# Binder edits along the strand face of a *Channa argus* galectin

## The target and its site

The target was a galectin from the fish *Channa argus*, and the sequence used may be only one domain of it. Galectins are known for binding sugars that contain galactose.

Target sequence: MLKTTFRAGQTLTIGGVPTLKAEDFSVNICTDDNNIALHVNPRFQYHDDKKKVVFNSCQGGSWEQEIREGEFPFFHGTEFKIVIKFNGKDFVVTFSDGTNVVFLNRIGLEEYPFINIHGDCSITSFNIV

The binder was a 78-residue minibinder.

Starting binder sequence: MDTLVIRSDAFNIVFEYSEDDGNPTLSLSIQLYADVDEDDTETEEYIFRTPNGDVFLFNLSYEGGSLTLDIEEIEEEQ

The predicted pose of the binder on its target:
Amino acid sequence: MLKTTFRAGQTLTIGGVPTLKAEDFSVNICTDDNNIALHVNPRFQYHDDKKKVVFNSCQGGSWEQEIREGEFPFFHGTEFKIVIKFNGKDFVVTFSDGTNVVFLNRIGLEEYPFINIHGDCSITSFNIV
Amino acid sequence: MDTLVIRSDAFNIVFEYSEDDGNPTLSLSIQLYADVDEDDTETEEYIFRTPNGDVFLFNLSYEGGSLTLDIEEIEEEQ
């Protein structure tokens, strides 16, 4: 029996289109709703944030230290790709403009069974290899 | 309430569509099961219709531990 979880060595590719009125959306790699290893959150508008991509993790229901580096390569109504390579110790998140952000696997598991994409976008493709 | 649920031995996919003040909100949740036979293959198509008349074609492919889902908005023939 082989596992089909998202595992170290695999790459997740997500294609989508932010809605015309999009405020934000997120991609989440998790064990459950309270334990999120990678939260990638493009924010067109969210409280005081405008055109920022926020990265974080959540353990035991408590959010940890945000990472806010990188560009904002998202546009309303325009297709994006988010590529997430899971290396075990970290995730390398690559956006449509070819830029990337390295985010540590703070939870430290070698596999994650739950992937959630939520918010103001249409999803056009989802691929794990 | 607009929900599509796709269940198999390899995964459980829940797609939810809602609309708040003219702004669509989507949720795609995928649970991957750990005890699936690697040799399983599956290709399926699903049609999802929203109350607003939007129609989505889901093309699902599972092969050798790889999951691919393509979602395309299509025009309804009527």

The site combined two target strands, running roughly from Phe114 to Gly119 and from Cys121 to Val129, with the loops around Met1 to Phe6 and Thr19 to Ala22. Much of it was nonpolar: Pro113, Phe114, Ile115, Ile117, Ile123, Phe126 and Ile128 all lay within reach. Polar groups and charges, including Lys21 and Asp120, sat toward one end.

The binder met this surface with two strands of its own. Strand 3 (about residues 23 to 32) paired with the first target strand, and strand 6 (about residues 66 to 71) paired with the second. Each verdict on binding below is a forecast resting on a score computed from a modeled interface; the structures are models too, and nothing was measured. Each step tested one or more edits against the baseline, the best design so far.

## The two ends of strand 3

Step 1 was Asn23Glu, at the start of strand 3. Asn23 had hydrogen bonded to the target's Thr19. The edit was predicted to be helpful, and Glu23 entered the baseline. Its side chain packed on Thr19 and Leu20 and hydrogen bonded to the backbone of Leu20. The likely reason is reach: the longer side chain could extend further along this loop.

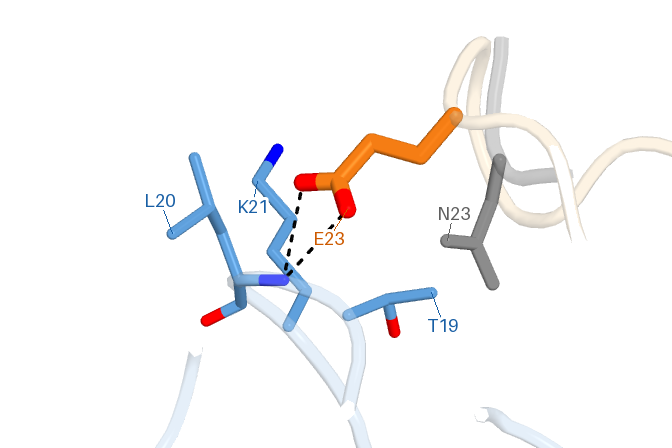
Close-up of Asn23Glu, with the old binder laid onto the new pose; the old side chain is gray, the new one orange, and the target's Thr19, Leu20 and Lys21 blue. The close-ups each come from a single predicted structure, whose polar contacts are dashed; some don't hold up in repeat predictions, and the text doesn't count them.

Step 2 moved to the loop after strand 3 with Ala34Leu. Ala34 had made only light contact with the target's Leu2, Lys3 and Thr4. The variant scored below the baseline, which kept Ala34. Leu34 hydrogen bonded to Thr4 through its backbone, yet its larger side chain showed no packing. The contacts do not explain the drop.

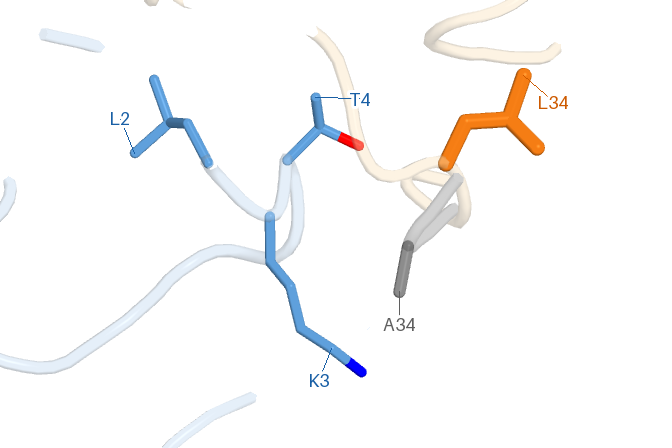
Close-up of Ala34Leu with the target's Leu2, Lys3 and Thr4.

## The paired strands and their flanks

Step 3 combined Ile30Lys in strand 3, Gly65Gln just before strand 6, and Leu67Lys in strand 6. Ile30 had paired backbone to backbone with the target's Ile115 and packed on Phe126. Gly65 had lightly touched Gln10 and Ile128, and Leu67 had paired with the backbone of Ile128. Together the edits were computed to be strongly unfavorable, and none was kept. The model no longer placed the binder with confidence, so there were no new contacts to read. Two positive charges entering a largely nonpolar surface may have contributed, but the edits were not tested separately here.

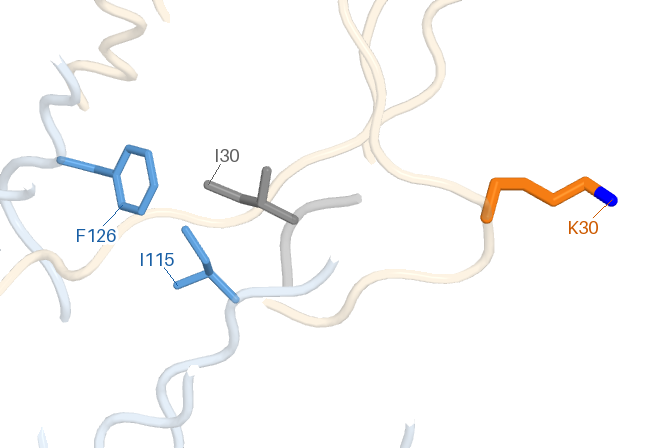
Close-up of Ile30Lys, with the variant laid onto the earlier design's pose, and the target's Ile115 and Phe126.

Step 4 was Asp20Asn, in strand 2. Asp20 had hydrogen bonded to the target's Thr19 while lying close to Asp120, which carries the same negative charge. The edit was predicted to be harmless, with no real change, and the baseline kept Asp20. Asn20 lost the bond to Thr19 and only grazed Asp120. Elsewhere, Glu23 packed on Lys21, and the backbone of Leu26 hydrogen bonded to Ser122. Relief from the like charge may have offset the lost bond.

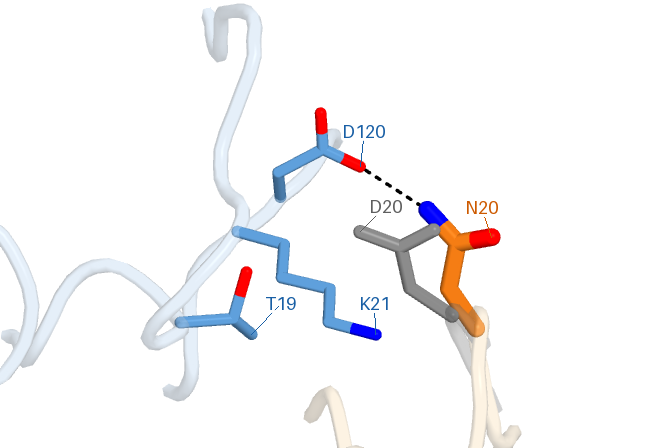
Close-up of Asp20Asn with the target's Thr19, Lys21 and Asp120.

Step 5 joined Ala34Ser in the loop to Leu67Val and Asp70Leu in strand 6. Ala34 had its light contacts with Leu2, Lys3 and Thr4, Leu67 its backbone pairing with Ile128, and Asp70 a slight touch on Thr124 and Ser125. The trio was expected to be a much weaker binder, and the baseline stood. Again the model gave no trustworthy placement. Nothing in the contacts shows which edit, or which combination, was responsible.

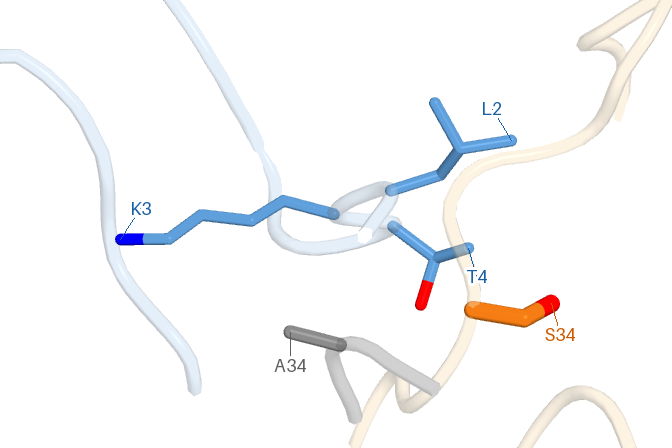
Close-up of Ala34Ser, with the variant laid onto the earlier design's pose, and the target's Leu2, Lys3 and Thr4.

Step 6 combined Asp20Glu, Gln31Arg and Ala34Pro. Asp20 had its bond to Thr19 and its uneasy closeness to Asp120; Gln31, in strand 3, packed on the target's Phe114; Ala34 made its light loop contacts. The variant scored level with the baseline, so none of the edits was carried forward. Arg31 packed on Pro113 and Phe114, and its side chain hydrogen bonded to the backbone of the target's Thr31. Glu20 remained near Asp120 but lost the bond to Thr19, and Pro34 only brushed Thr4. The new contacts at position 31 may have been balanced by losses elsewhere.

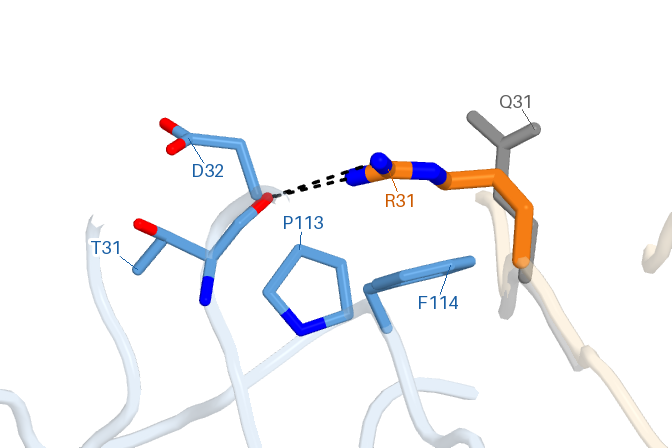
Close-up of Gln31Arg with the target's Thr31, Asp32, Pro113 and Phe114.

## The middle of strand 3 and the start of strand 6

Step 7 tested Gln31Leu alone, replacing the side chain that had packed on Phe114. It was computed to be favorable, and Leu31 joined the baseline. The new side chain packed on Pro113, while neighboring Ser29 now packed on Phe114. A nonpolar side chain probably suited this nonpolar patch better than glutamine's polar one.

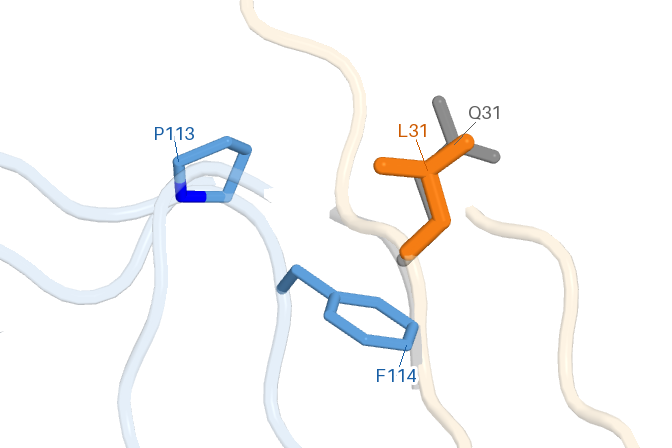
Close-up of Gln31Leu with the target's Pro113 and Phe114.

Step 8 was Ile30Glu. Ile30 still paired with the backbone of Ile115 and packed on Phe126. The edit was predicted to be severely harmful, and Ile30 stayed. Glu30 packed on Phe114 instead, and both original contacts disappeared. Leu31 gained contacts with Thr5, and Ser66 a hydrogen bond to Asn127, but Asp20 lost its bond to Thr19. The likeliest reason is charge: a negative side chain fits poorly where a greasy one had met Phe126.

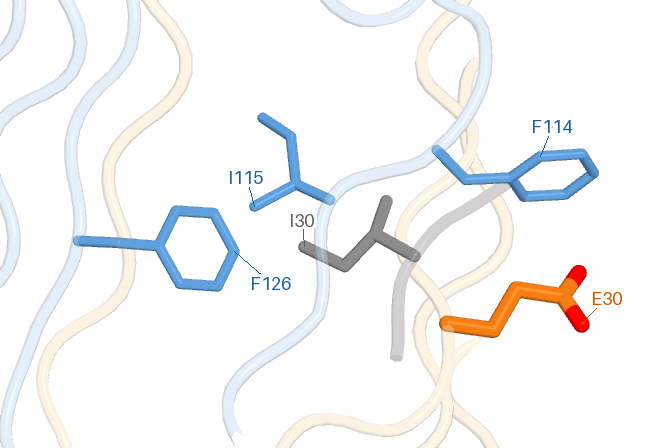
Close-up of Ile30Glu with the target's Phe114, Ile115 and Phe126.

Step 9 brought together Asn12Asp in strand 2, Ala34Pro in the loop and Ser66Ala at the start of strand 6. Asn12 had no steady contact with the target, Ala34 lightly touched residues from Leu2 to Thr5, and Ser66 packed on Val129. The result was neither better nor worse to any clear degree, and the baseline was unchanged. Ala66 still packed on Val129, Asp12 still made no steady contact, and Pro34 only brushed Thr4. Glu23 gained packing on Lys21 and a hydrogen bond to its backbone, while Asp20 lost its contacts with Thr19. These shifts may have cancelled out.

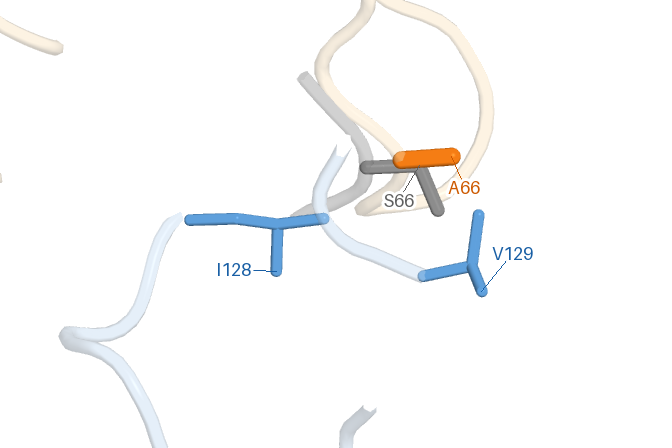
Close-up of Ser66Ala with the target's Ile128 and Val129.

Step 10 combined Ile30Val, Ser66Ala and Asp70Thr. Ile30 and Ser66 had the contacts already described, and Asp70 lightly touched Thr124 and Ser125. This variant scored above the baseline, and all three edits were carried forward. Val30 kept both the pairing with Ile115 and the packing on Phe126. Ala66 made lighter contact with Ile128 and Val129, Thr70 touched the same residues as Asp70, and Leu31 now packed on Phe114. Valine evidently preserved the nonpolar contact at position 30, but the gain belongs to the group.

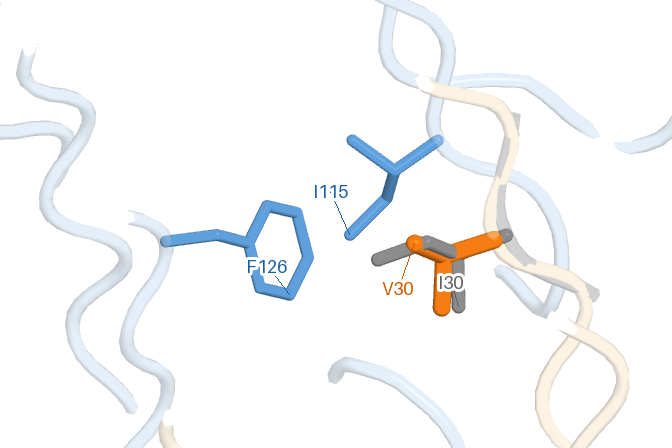
Close-up of Ile30Val with the target's Ile115 and Phe126.

## Along strand 3, from residue 25 to the loop

Step 11 was Thr25Lys. Thr25 had packed on the target's Asp120 and Cys121. The variant was expected to be a weaker binder, and Thr25 was retained. Lys25 formed a salt bridge with Asp120, an attraction between opposite charges, but packing was lost between Asp20 and Thr19 and between Leu31 and Phe114. Those losses may have outweighed the new attraction.

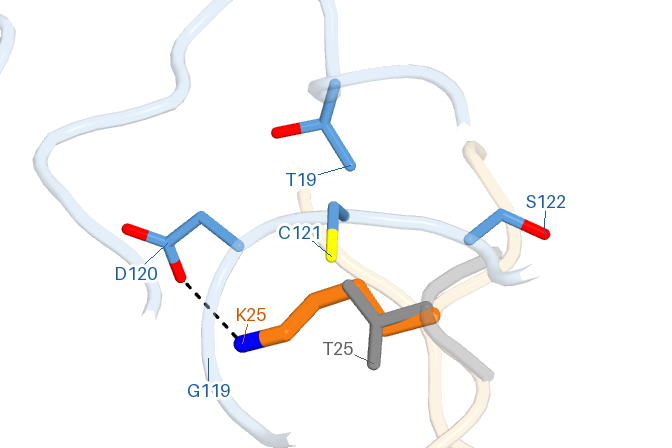
Close-up of Thr25Lys with the target's Thr19, Gly119, Asp120, Cys121 and Ser122.

Step 12 was Leu32Val, near the end of strand 3. Leu32 had packed on Thr4, Thr5, Phe6 and Pro113 and paired with the backbone of Pro113. The edit was computed to be strongly unfavorable, so Leu32 remained. Val32 packed only on Thr4, and its backbone paired with Thr5 rather than Pro113. Contacts near Lys21 and Asp120 were lost as well. The shorter side chain probably could not fill the same space.

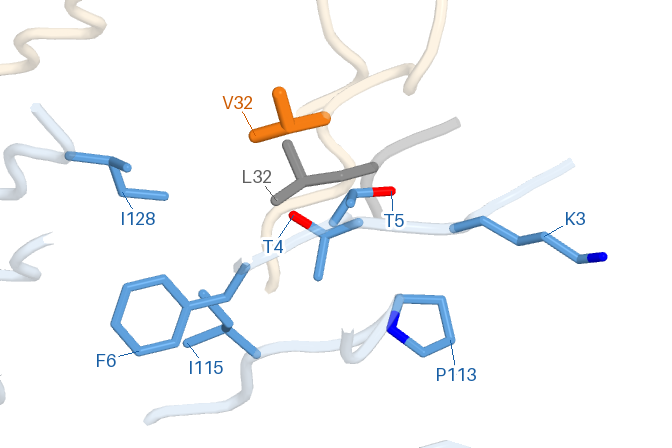
Close-up of Leu32Val with the target's Lys3, Thr4, Thr5, Phe6, Pro113, Ile115 and Ile128.

Step 13 joined Leu26Val in strand 3, Tyr33Phe and Ala34Pro in the following loop, and Thr68Asn in strand 6. Leu26 had paired with the backbones of Cys121 and Ile123 and packed on Ser122. Tyr33 hydrogen bonded to Thr4 through its backbone, Ala34 lightly touched Thr4 and Thr5, and Thr68 hydrogen bonded to Asn127. The combination was predicted to be helpful, and all four edits entered the baseline. Val26 now paired with Gly119 and packed on Cys121 and Ile123. Pro34 packed on Thr5, while Phe33 and Asn68 kept the earlier hydrogen bonds. Glu23 bonded to Thr19 and the backbone of Lys21, though Asp20 lost its bond to Thr19. Better nonpolar packing at position 26 may have helped, but no single edit can be credited.

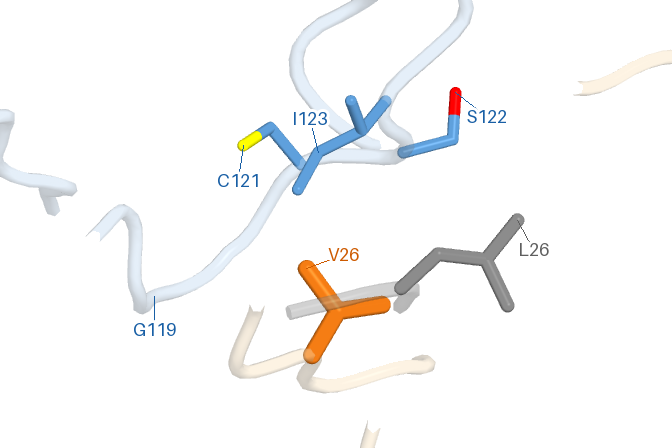
Close-up of Leu26Val with the target's Gly119, Cys121, Ser122 and Ile123.

## Strand 5, the strand ends and the loop

Step 14 was Tyr62Phe, in strand 5, where Tyr62 lightly touched Thr4. The variant scored below the baseline, and Tyr62 stayed. Phe62 actually packed on Thr4, and contacts were gained elsewhere, so the contacts do not explain the result. The edit removed only a hydroxyl group.

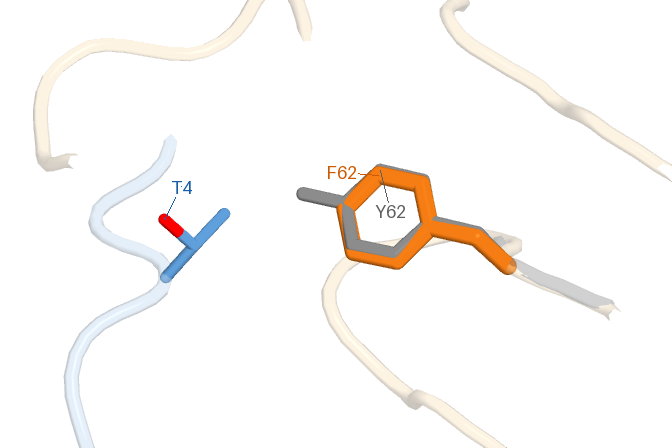
Close-up of Tyr62Phe with the target's Thr4.

Step 15 returned to Thr25Lys, now in the newer baseline, where Thr25 packed on Gly119. This time the edit was predicted to be harmless but brought no clear gain, and Thr25 was kept. Lys25 again formed a salt bridge with Asp120, and Leu69 gained packing on Phe126. The added attraction may simply have replaced the value of the lost packing.

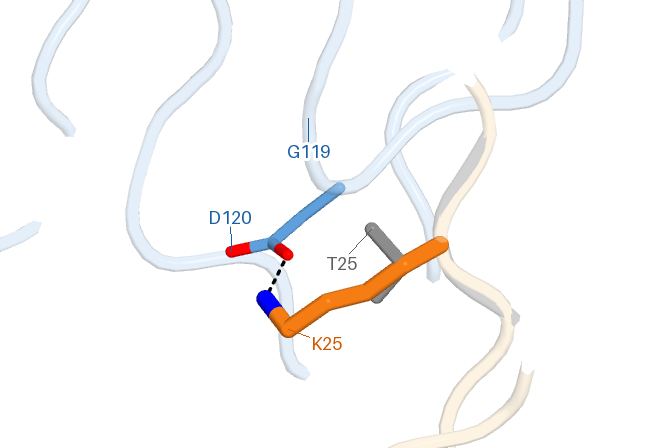
Close-up of Thr25Lys in the newer baseline, with the target's Gly119 and Asp120.

Step 16 combined Glu23Tyr, Val26Ile and Asp37Glu. Glu23 held its hydrogen bonds to Thr19 and the backbone of Lys21, Val26 its pairing with Gly119 and packing on Cys121 and Ile123, and Asp37, in the loop, a faint touch on Met1. Together they were computed to be unfavorable, and the baseline stood. Tyr23 packed on Thr19 and Leu20 but made neither hydrogen bond. Ile26 paired with Cys121 and Ile123 instead of Gly119, and Glu37 had no steady contact. The lost polar contacts at position 23 may have mattered, though the edits were not separated.

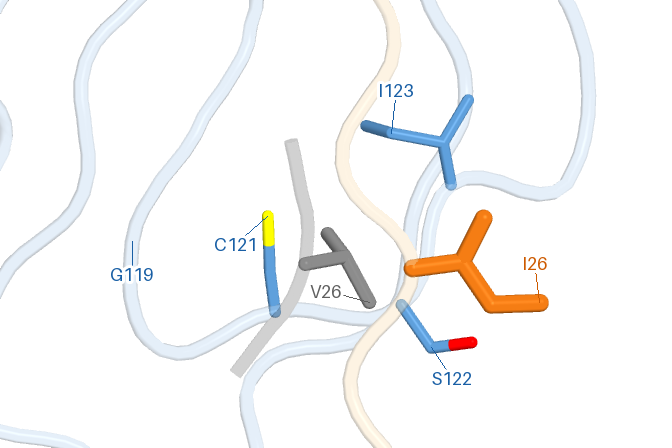
Close-up of Val26Ile with the target's Gly119, Cys121, Ser122 and Ile123.

Step 17 grouped Glu23Leu, Pro24Arg, Glu38Leu and Ile71Lys. Glu23 had the bonds just described, Pro24 packed on Thr19, Glu38 in the loop packed on Leu2, and Ile71 in strand 6 packed on Ile123 and paired with Thr124. The group was expected to be a far weaker binder, and nothing was carried forward. Leu23 and Leu38 had no steady contact, and Arg24 barely reached Asp120. Lys71 kept its predecessor's contacts and added hydrogen bonds to Ser122 and the backbone of Ile123. Val26 also lost its packing. Lost contacts at the start of strand 3 are a plausible cause, but not an isolated one.

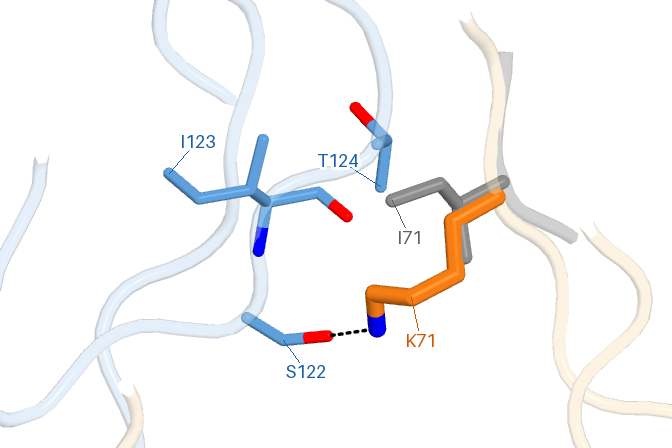
Close-up of Ile71Lys with the target's Ser122, Ile123 and Thr124.

Step 18 was Pro34Ser alone. Pro34 had packed on Thr5. The variant scored about level with the baseline, which kept proline. Ser34 lightly touched residues from Leu2 to Thr5, and Phe33 gained a backbone pairing with Thr4. That pairing may have made up for the lost packing.

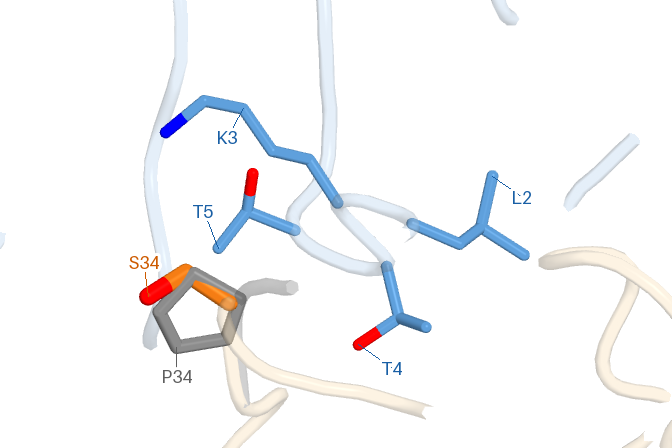
Close-up of Pro34Ser with the target's Leu2, Lys3, Thr4 and Thr5.

Step 19 combined Val26Phe, Phe33Asp and Pro34Ala. Val26 packed on Cys121 and Ile123, Phe33 used its backbone to bond to Thr4, and Pro34 packed on Thr5. The trio was predicted to be harmful, and the baseline was unchanged. Phe26 kept the pairing with Gly119 but packed on Cys121 and Ser122, no longer on Ile123. Asp33 kept its backbone bond, and Ala34 paired with Thr4. Glu23 lost both its hydrogen bonds. The bulk of phenylalanine may have disturbed this end, but the edits came together.

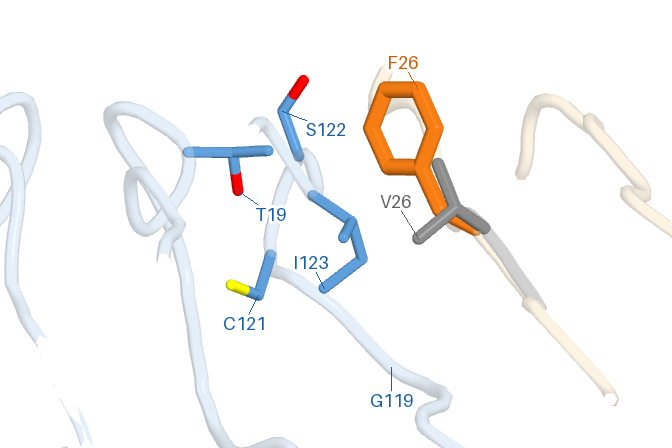
Close-up of Val26Phe with the target's Thr19, Gly119, Cys121, Ser122 and Ile123.

## The final design and what this target wants

The baseline set at step 13 remained the best design, and it scored far above the starting binder. Its interface was modeled with confidence.

Final binder sequence: MDTLVIRSDAFNIVFEYSEDDGEPTVSLSVLLFPDVDEDDTETEEYIFRTPNGDVFLFNLSYEGGALNLTIEEIEEEQ

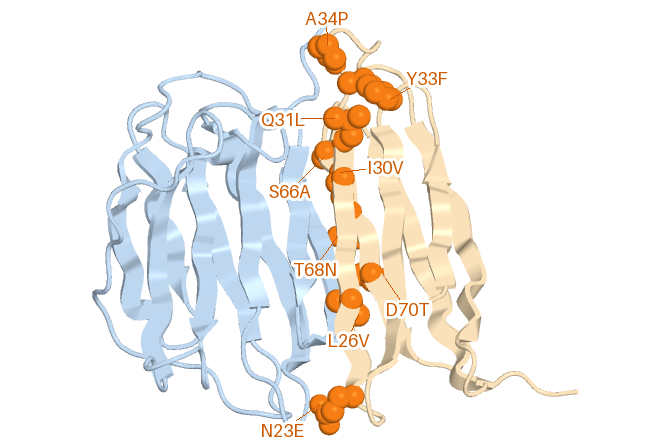
The whole final complex, with the target pale blue, the binder pale orange, and the side chains that differ from the start shown as orange spheres.

The predictions favored a binder that laid two strands against the target and kept their nonpolar side chains. In strand 3, position 30 called for isoleucine or valine against Phe126: glutamate alone was strongly harmful, and lysine appeared in a strongly harmful group. Position 31 favored leucine over glutamine beside Pro113 and Phe114, while arginine, tested only in a group, brought no gain. Position 32 needed leucine; even valine was costly.

At the start of strand 3, glutamate at position 23 was favored over asparagine and could bond to the loop at Thr19 to Lys21. Tyrosine and leucine there appeared only in losing groups. Valine at position 26 came in with a winning group, whereas isoleucine and phenylalanine came in losing ones, so a modest nonpolar side chain is the tentative choice. At position 25, a salt bridge to Asp120 never produced a gain.

In strand 6, the final design kept leucine at 67 and isoleucine at 71 for pairing with the target, a small alanine at 66, and a polar residue at 68 to bond with Asn127. Replacements at 67 and 71 failed only in groups, so their individual costs remain uncertain. In the loop, position 34 tolerated proline or serine in the final setting, while leucine was unfavorable in an earlier one. Tyrosine was favored over phenylalanine at position 62, for reasons the contacts do not show.

Above all, the predictions advised against placing charge in the middle of strand 3, trimming Leu32, or trusting a new polar contact to repay lost packing.